# Tuning a nanobody against Q9LMT1

The target was the protein with UniProt accession Q9LMT1.

Target sequence: MLEKESDLTAMEKPNNKHAADSFSSEDLVSPVKKAKKSEEVSGGGEAVAAVGNREAEEDKPSFVSEEKKEFLVEADVAEDKGARHTMEDVWVVLPDASLDFPGTLRCAHFAIYDGHGGRLAAEFAKKHLHLNVLSAGLPRELLDVKVAKKAILEGFRKTDELLLQKSVSGGWQDGATAVCVWILDQKVFVANIGDAKAVLARSSTTNELGNHTEAGNPLKAIVLTREHKAIYPQERSRIQKSGGVISSNGRLQGRLEVSRAFGDRHFKKFGVSATPDIHAFELTERENFMILGCDGLWEVFGPSDAVGFVQKLLKEGLHVSTVSRRLVKEAVKERRCKDNCTAIVIVFKRV

Starting nanobody, numbered sequentially along the chain: QVQLVESGGGLVQAGGSLRLSCAASGSIFSSYAMGWYRQAPGKQRELVAAIYSKGSTRYGDFVKGRFTISRGNAKNTVYLQMNSLSVEDTAVYYCAAEYTVEDSETGFYYTYDYWGQGTQVTVSS

The two are predicted to dock like this:
Amino acid sequence: MLEKESDLTAMEKPNNKHAADSFSSEDLVSPVKKAKKSEEVSGGGEAVAAVGNREAEEDKPSFVSEEKKEFLVEADVAEDKGARHTMEDVWVVLPDASLDFPGTLRCAHFAIYDGHGGRLAAEFAKKHLHLNVLSAGLPRELLDVKVAKKAILEGFRKTDELLLQKSVSGGWQDGATAVCVWILDQKVFVANIGDAKAVLARSSTTNELGNHTEAGNPLKAIVLTREHKAIYPQERSRIQKSGGVISSNGRLQGRLEVSRAFGDRHFKKFGVSATPDIHAFELTERENFMILGCDGLWEVFGPSDAVGFVQKLLKEGLHVSTVSRRLVKEAVKERRCKDNCTAIVIVFKRV
Amino acid sequence: QVQLVESGGGLVQAGGSLRLSCAASGSIFSSYAMGWYRQAPGKQRELVAAIYSKGSTRYGDFVKGRFTISRGNAKNTVYLQMNSLSVEDTAVYYCAAEYTVEDSETGFYYTYDYWGQGTQVTVSS
Repeated sequence: MLEKESDLTAMEKPNNKHAADSFSSEDLVSPVKKAKKSEEVSGGGEAVAAVGNREAEEDKPSFVSEEKKEFLVEADVAEDKGARHTMEDVWVVLPDASLDFPGTLRCAHFAIYDGHGGRLAAEFAKKHLHLNVLSAGLPRELLDVKVAKKAILEGFRKTDELLLQKSVSGGWQDGATAVCVWILDQKVFVANIGDAKAVLARSSTTNELGNHTEAGNPLKAIVLTREHKAIYPQERSRIQKSGGVISSNGRLQGRLEVSRAFGDRHFKKFGVSATPDIHAFELTERENFMILGCDGLWEVFGPSDAVGFVQKLLKEGLHVSTVSRRLVKEAVKERRCKDNCTAIVIVFKRV
Repeated sequence: QVQLVESGGGLVQAGGSLRLSCAASGSIFSSYAMGWYRQAPGKQRELVAAIYSKGSTRYGDFVKGRFTISRGNAKNTVYLQMNSLSVEDTAVYYCAAEYTVEDSETGFYYTYDYWGQGTQVTVSS
């Protein structure tokens, strides 16, 4: 596990320090990859058995380059009001998210916006965030992790800026949390504000190598996002420095539980931020699927429980559309989730 | 390392009550769920009750309103109040918890399922 891209300095627009500090040095995974991945290095040691060459393929015109392995990305969403009369969750599923920004890098985008106080902020984020991220320079030709993270950060800032202007003119008091994914080529970027969550299901290296039964090998659930609630230390400190009061029920000014969101115009002065945490990882054969969920899903599923549920259905051969529907149905019908429940299942299939 | 310690098991007459408790100790973690499972001889382990971080609860179908799960004030302790016990409730009861641990290299949160050693509940006729 190599963590060399840790020099992402905070790009100081208001309240972006948490994003810069959130990834303990991983943003510097430089193109100088260590040879520790030598046993699966695609470069050419293994593909050229007779020669045993160690050199970059571009220096040896006579040897056959190893073909890159592609992943298919299949995703679908399901939603349910639960016991509520309104639906304030909004979602995006774009397996091809290039829009008017063509390029050679694959670009996919998935998001859940969990609205509160109405769905207007969530709908605004659905309409504007991805476009603002593209316009801020999300890489379309040459993958650069720092540039991608910077574009995402600026996209969130711009989206909230425009939403707040619209909120003033329209009298909106709505807010929305977000959990967002961008896939650029083989690199996955996860960004979040609030308490929606992204969970990755990943094979164990040891279990995969030594296993004689693939059907019995549980995937590890890895939570890719940190919740932003007013009571958590970093968030509480920012809020209190801005003059906010966190009541005994854990809510800012007695009202708002989350500490980061789009909108929530009246709470921005008390330290509510739209600055996301941003993390990235490389897709390998170990990453099987992701689950994005609003807080309603996670009220009745722990991450490992949800991964196990989805894994079982995928092993039965069910399509991702059925898997997402079954997951939400289990949450609402069997587990009696009372809140809005939305889940996106994103499956990585090796071709 | 998280350790889960159950207490409160024992012998009780049918129709009686027991209260099980489970305390988590160890490093500071965020928990997603704590709960109780049971395993009778010759049977598979089954969910008795779970309580999630926001307070939602879930019960196995066989509970039929007889048991209640709750959290203690410190939130690292859960209780199972078991009423109207019958012989079919005889089993080893295990505390279980799902916790996450931040990986300092990646900043991601790895999940772990932790189990207690179990406490015997025996219901006499």

All structures and binding outcomes here were predicted by computation, and none was measured.

## Round 1: I28T/V101T/Y112T

Three binder residues became threonine. Tyr112 had grazed target Lys220, while Ile28 and Val101 had no stable target contact. The result was a large predicted loss, and the starting nanobody remained the working design. The variant could not be placed reliably on the target, so no contacts were available to explain the loss.

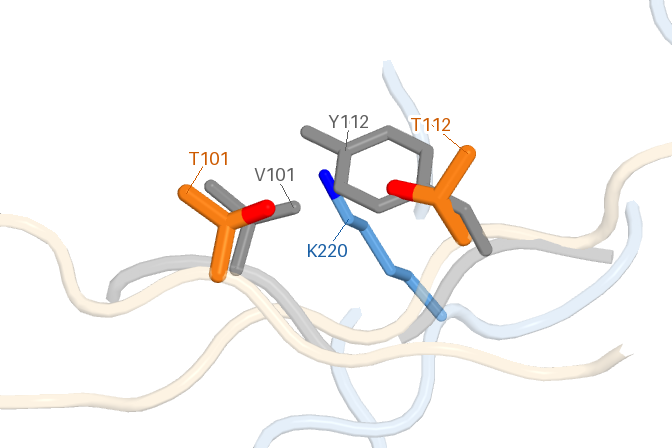
Y112T and V101T are shown with target Lys220, with old side chains in gray, new ones in orange and the target in blue. Only one of the repeated predictions is pictured each time, with dashes for its possible hydrogen bonds; only those that persist from model to model count as bonds in the text.

## Round 2: S31R/Y112E/D113Y

Binder Ser31 had no regular partner, while Tyr112 and Asp113 lightly touched target Lys220 and Ser304, respectively. This variant scored below the working design and was dropped. Its Arg31 brushed target Glu3, and Glu112 and Tyr113 both reached target Ser304. The binder shifted and lost packing against target Lys197, Val223 and Phe281, which may have outweighed the additions.

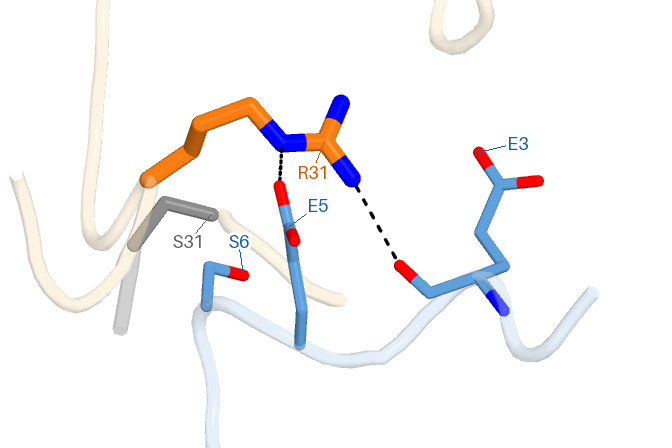
S31R is shown with target Glu3, Glu5 and Ser6.

## Round 3: Y99V/Y112E/D113Y

The same mutations at 112 and 113 were now combined with replacement of binder Tyr99, which had no lasting target contact. A predicted gain made this the working design. The binder adopted a different pose, with Glu112 just reaching target Ser304 and neither Val99 nor Tyr113 engaged. The contrast with round 2 could reflect adding Y99V, omitting S31R or both, and the contacts did not settle it.

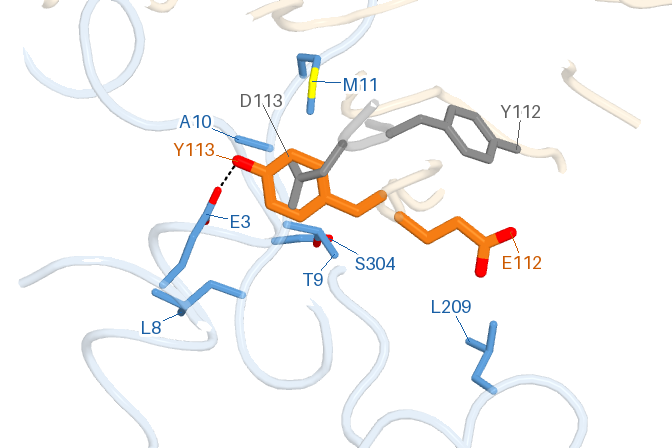
D113Y and Y112E are shown with target residues including Met11, Leu209 and Ser304.

## Round 4: S53R/T100E/V101T/S104E

Of these four binder residues, only Ser53 had met the target, faintly, at Asn16. The variant scored slightly above the working design and replaced it. Binder Arg53 lay against target Met11 and formed a salt bridge with Glu227, though near the like-charged Lys197. Binder Glu100 paired with target Arg226, while Thr101 and Glu104 found no partner. The new charge pairs plausibly helped, but no mutation was tested alone.

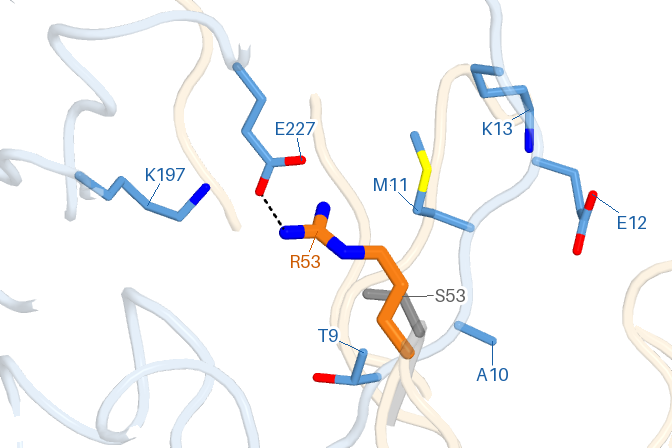
S53R is shown with target residues including Met11, Lys197 and Glu227.

## Round 5: R53S/T106Y/Y109H

Binder Arg53, the partner of target Glu227, reverted to serine. Binder Thr106 had skimmed target Arg202 and Ile222, and Tyr109 had rested on target Arg226 while sharing a backbone hydrogen bond with Val223. The variant was expected to be a much weaker binder and was discarded.

Its Tyr106 made no stable contact, and Ser53 and His109 made only faint ones. The backbone bond disappeared, as did the salt bridges to target Lys220, Arg226 and Glu227. Losing these polar anchors together probably accounted for the drop.

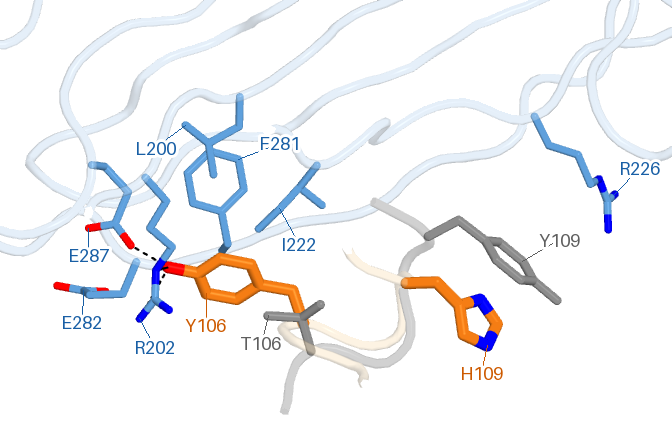
Y109H and T106Y are shown with target residues including Arg202, Ile222 and Arg226.

## Round 6: A50V

Binder Ala50, in CDR2, had no consistent target contact. Valine scored about level with it and was not kept. The larger side chain did not engage the target either. In the shifted pose, binder Glu102 gained a hydrogen bond to target Asn15 while binder Arg53 lost its salt bridge, changes that may have offset each other.

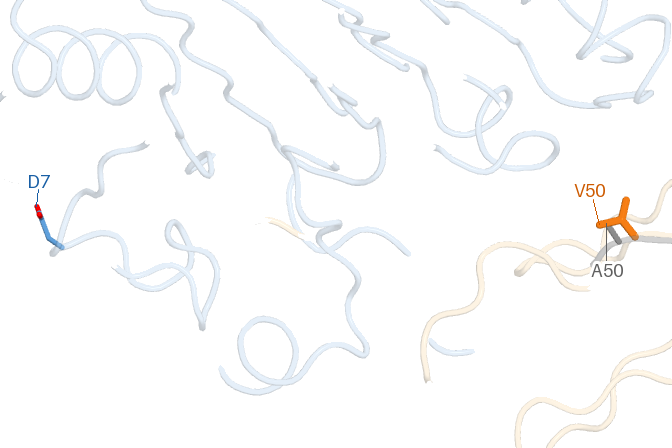
A50V is shown with target Asp7.

## Round 7: R53S/T106Q

Binder Arg53, bridged to target Glu227, again became serine, and Thr106, at the edge of target Arg202 and Ile222, became glutamine. The pair was expected to hurt and was rejected. In a different pose, Ser53 had no partner and Gln106 only grazed target Met1 and Leu2. Either mutation could have unsettled the earlier arrangement.

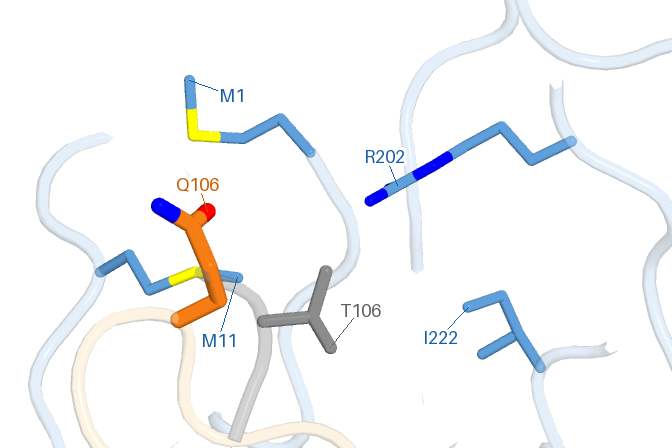
T106Q is shown with target Met1, Met11, Arg202 and Ile222.

## Round 8: Y114H

Binder Tyr114, at the end of CDR3, made no persistent contact with the target. Histidine was expected to help and entered the working design. It too had no partner, so its effect was presumably indirect. As the pose shifted, binder Arg53 moved away from both the repelling target Lys197 and the attracting Glu227, and binder Lys54 lost a salt bridge to target Asp195. These changes did not clearly explain the gain.

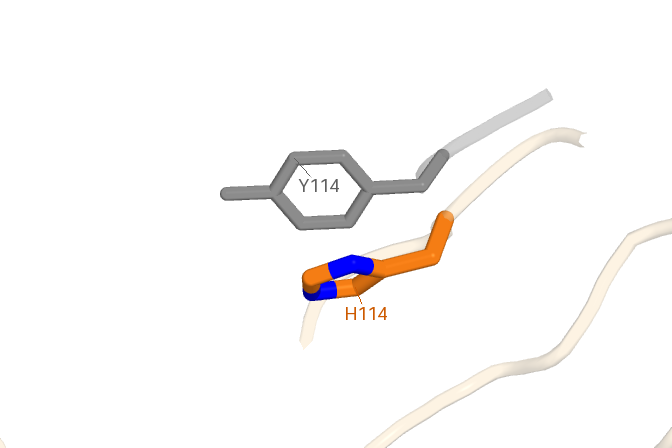
Y114H is shown, with no target residue near enough to draw.

## Round 9: R53S/T106R/H114Y

Binder Arg53 and His114 now lacked stable contacts, and Thr106 still lightly touched target Arg202 and Ile222. The variant scored far below the working design, which was retained. Binder Arg106 put a positive charge beside target Arg202, and the salt bridges from binder Glu105 to Arg202 and from binder Asp103 to target Lys220 were lost. Repulsion at this basic patch was a likely contributor, although the two reversions came with it.

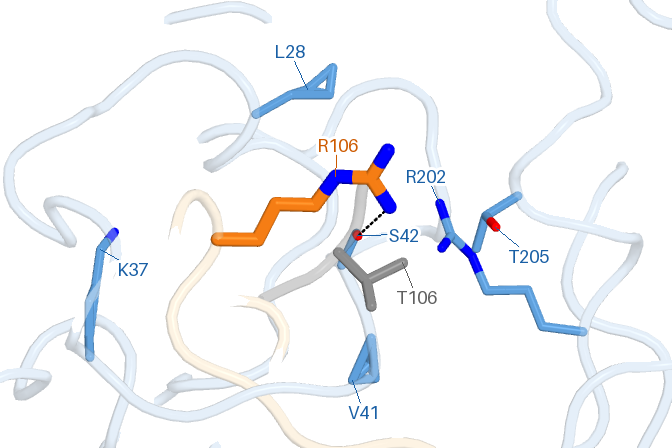
T106R is shown with the old binder laid onto the new pose, alongside target residues including Lys37, Arg202 and Thr205.

## Round 10: Y109I

Binder Tyr109 leaned on target Arg226 and was hydrogen-bonded to the Val223 backbone. Isoleucine left predicted binding essentially unchanged, so tyrosine stayed. Ile109 kept the backbone bond and lay against target His18 instead. Because that bond used main-chain atoms, it apparently needed no aromatic ring.

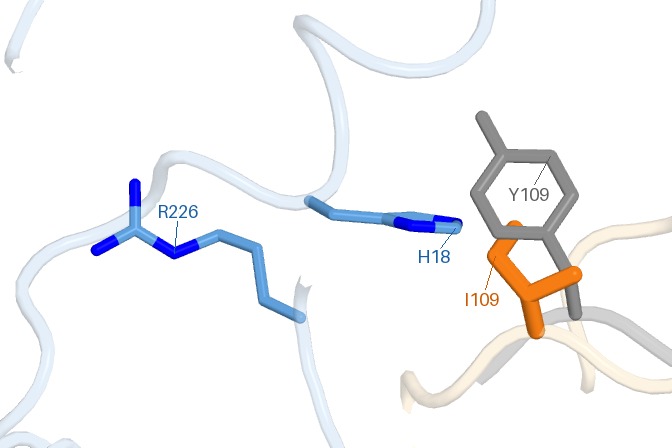
Y109I is shown with target His18 and Arg226.

## Round 11: Y109W

The same tyrosine, in contact with target Val223 and Arg226, became tryptophan. This brought a predicted loss and was not adopted. Trp109 preserved both contacts and added target Lys4, but the binder moved. Its Tyr52 lost packing against target Glu299, and its Lys54 lost a salt bridge to target Asp295. The cost may therefore have arisen in CDR2, away from the mutation.

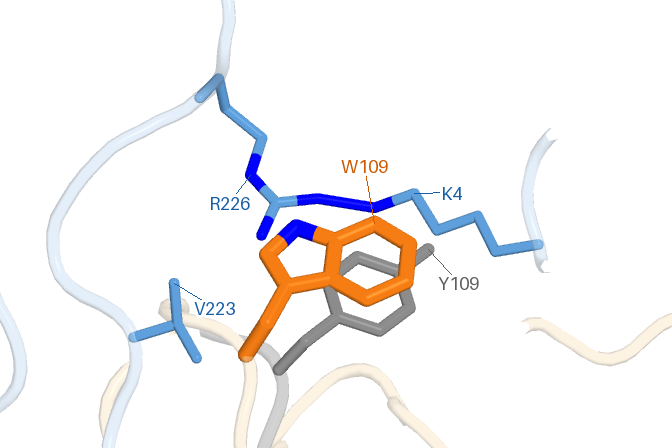
Y109W is shown with target Lys4, Val223 and Arg226.

## Round 12: F29E/Y109W

The tryptophan returned alongside a mutation of binder Phe29, a CDR1 residue without a regular target partner. Expected to be a slightly stronger binder, this variant became the working design. Trp109 spread across target Pro14, Asn15 and Arg226 and kept the bond to Val223. Only F29E distinguished this variant from round 11, so it was expected to help in this background. Glu29 had no stable contact itself and perhaps acted through the shape or placement of CDR1.

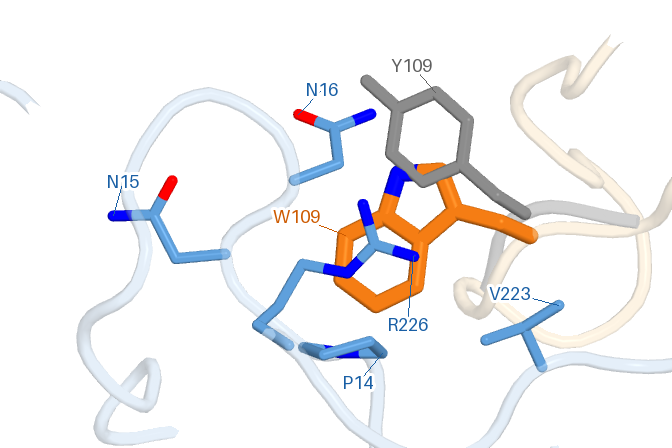
Y109W is shown with target Pro14, Asn15, Asn16, Val223 and Arg226.

## Round 13: T106W/F108L

Binder Thr106 now rested against target Met11, and Phe108 against target Pro14, Ile222, Leu224 and His279. The double mutant scored below the working design and was set aside.

Trp106 made broad contact, including with target Lys34, Leu200, Arg202 and Phe281. The smaller Leu108 held target Ile222 and Leu224 but no longer lay against Pro14 or His279. Elsewhere, binder Glu98 lost a hydrogen bond to target Ser304, and binder Tyr52 lost packing against target Phe301. The new contacts seemed not to repay the disruption of established ones.

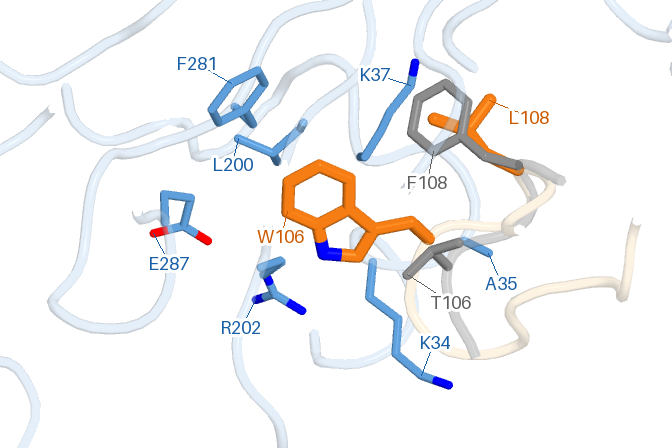
T106W and F108L are shown with target residues including Lys34, Leu200, Arg202 and Phe281.

## Round 14: E29F/R53S/H114Y

Three binder positions reverted to their starting residues. Glu29 and His114 had no lasting contacts, and Arg53 merely sat near target Lys197. A slight predicted loss left the working design in place. None of the restored residues engaged the target, and binder Tyr32 slipped off target Gly302, a possible cause. Round 9 shared two of these reversions and fared much worse, which pointed toward T106R there, although the backgrounds differed.

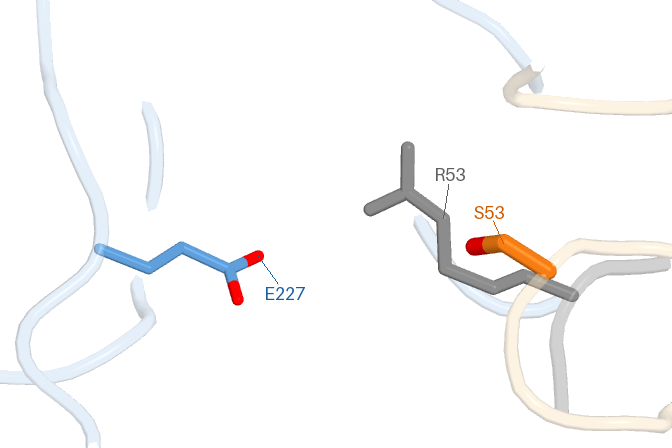
R53S is shown with target Glu227.

## The final design

The best design came from round 12 and carried F29E/S53R/Y99V/T100E/V101T/S104E/Y109W/Y112E/D113Y/Y114H. It was expected to be a far stronger binder than the starting nanobody, and its interface was predicted with confidence.

Final sequence: QVQLVESGGGLVQAGGSLRLSCAASGSIESSYAMGWYRQAPGKQRELVAAIYRKGSTRYGDFVKGRFTISRGNAKNTVYLQMNSLSVEDTAVYYCAAEVETEDEETGFWYTEYHWGQGTQVTVSS

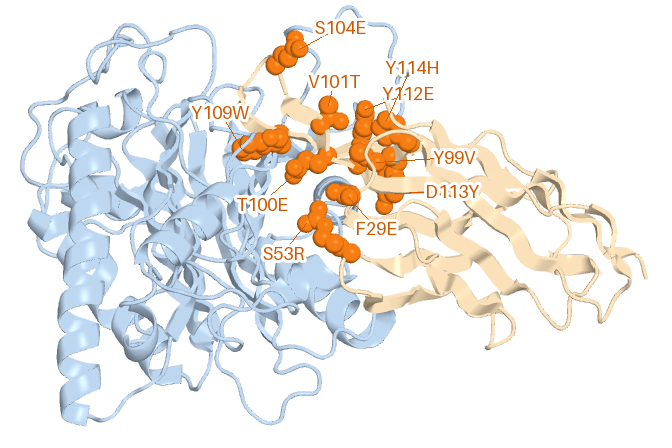
The final complex is shown with the target in pale blue, the binder in pale orange and the side chains that differ from the start as orange spheres.

## What the predictions favored

The predictions favored a CDR3 that hydrogen-bonded to a target strand, with the backbones of binder residues 109 and 111 meeting target Val223 and Ala221. Aromatic binder residues Phe108 and Tyr110 covered the surface around target Ile222, while the polar binder residues Glu98 and Thr111 held target Ser304. Position 109 accepted tyrosine or isoleucine, and tryptophan came out ahead only with F29E.

Acidic side chains suited the neighboring basic surface: binder Glu100 paired with target Arg226, Asp103 with Lys220, and Glu105 with Arg202 and Arg286. Outside CDR3, the best model kept the rings of binder Tyr32 and Tyr52 against the target stretch from Glu299 to Pro303, and the positive binder Lys54 beside target Asp295. Histidine was favored over tyrosine at binder position 114 despite making no stable contact.

The predictions argued against a positive charge near target Arg202 and against added bulk that displaced existing contacts. Threonine remained the safest choice at binder position 106, since every variant that replaced it scored lower, though each also carried other mutations.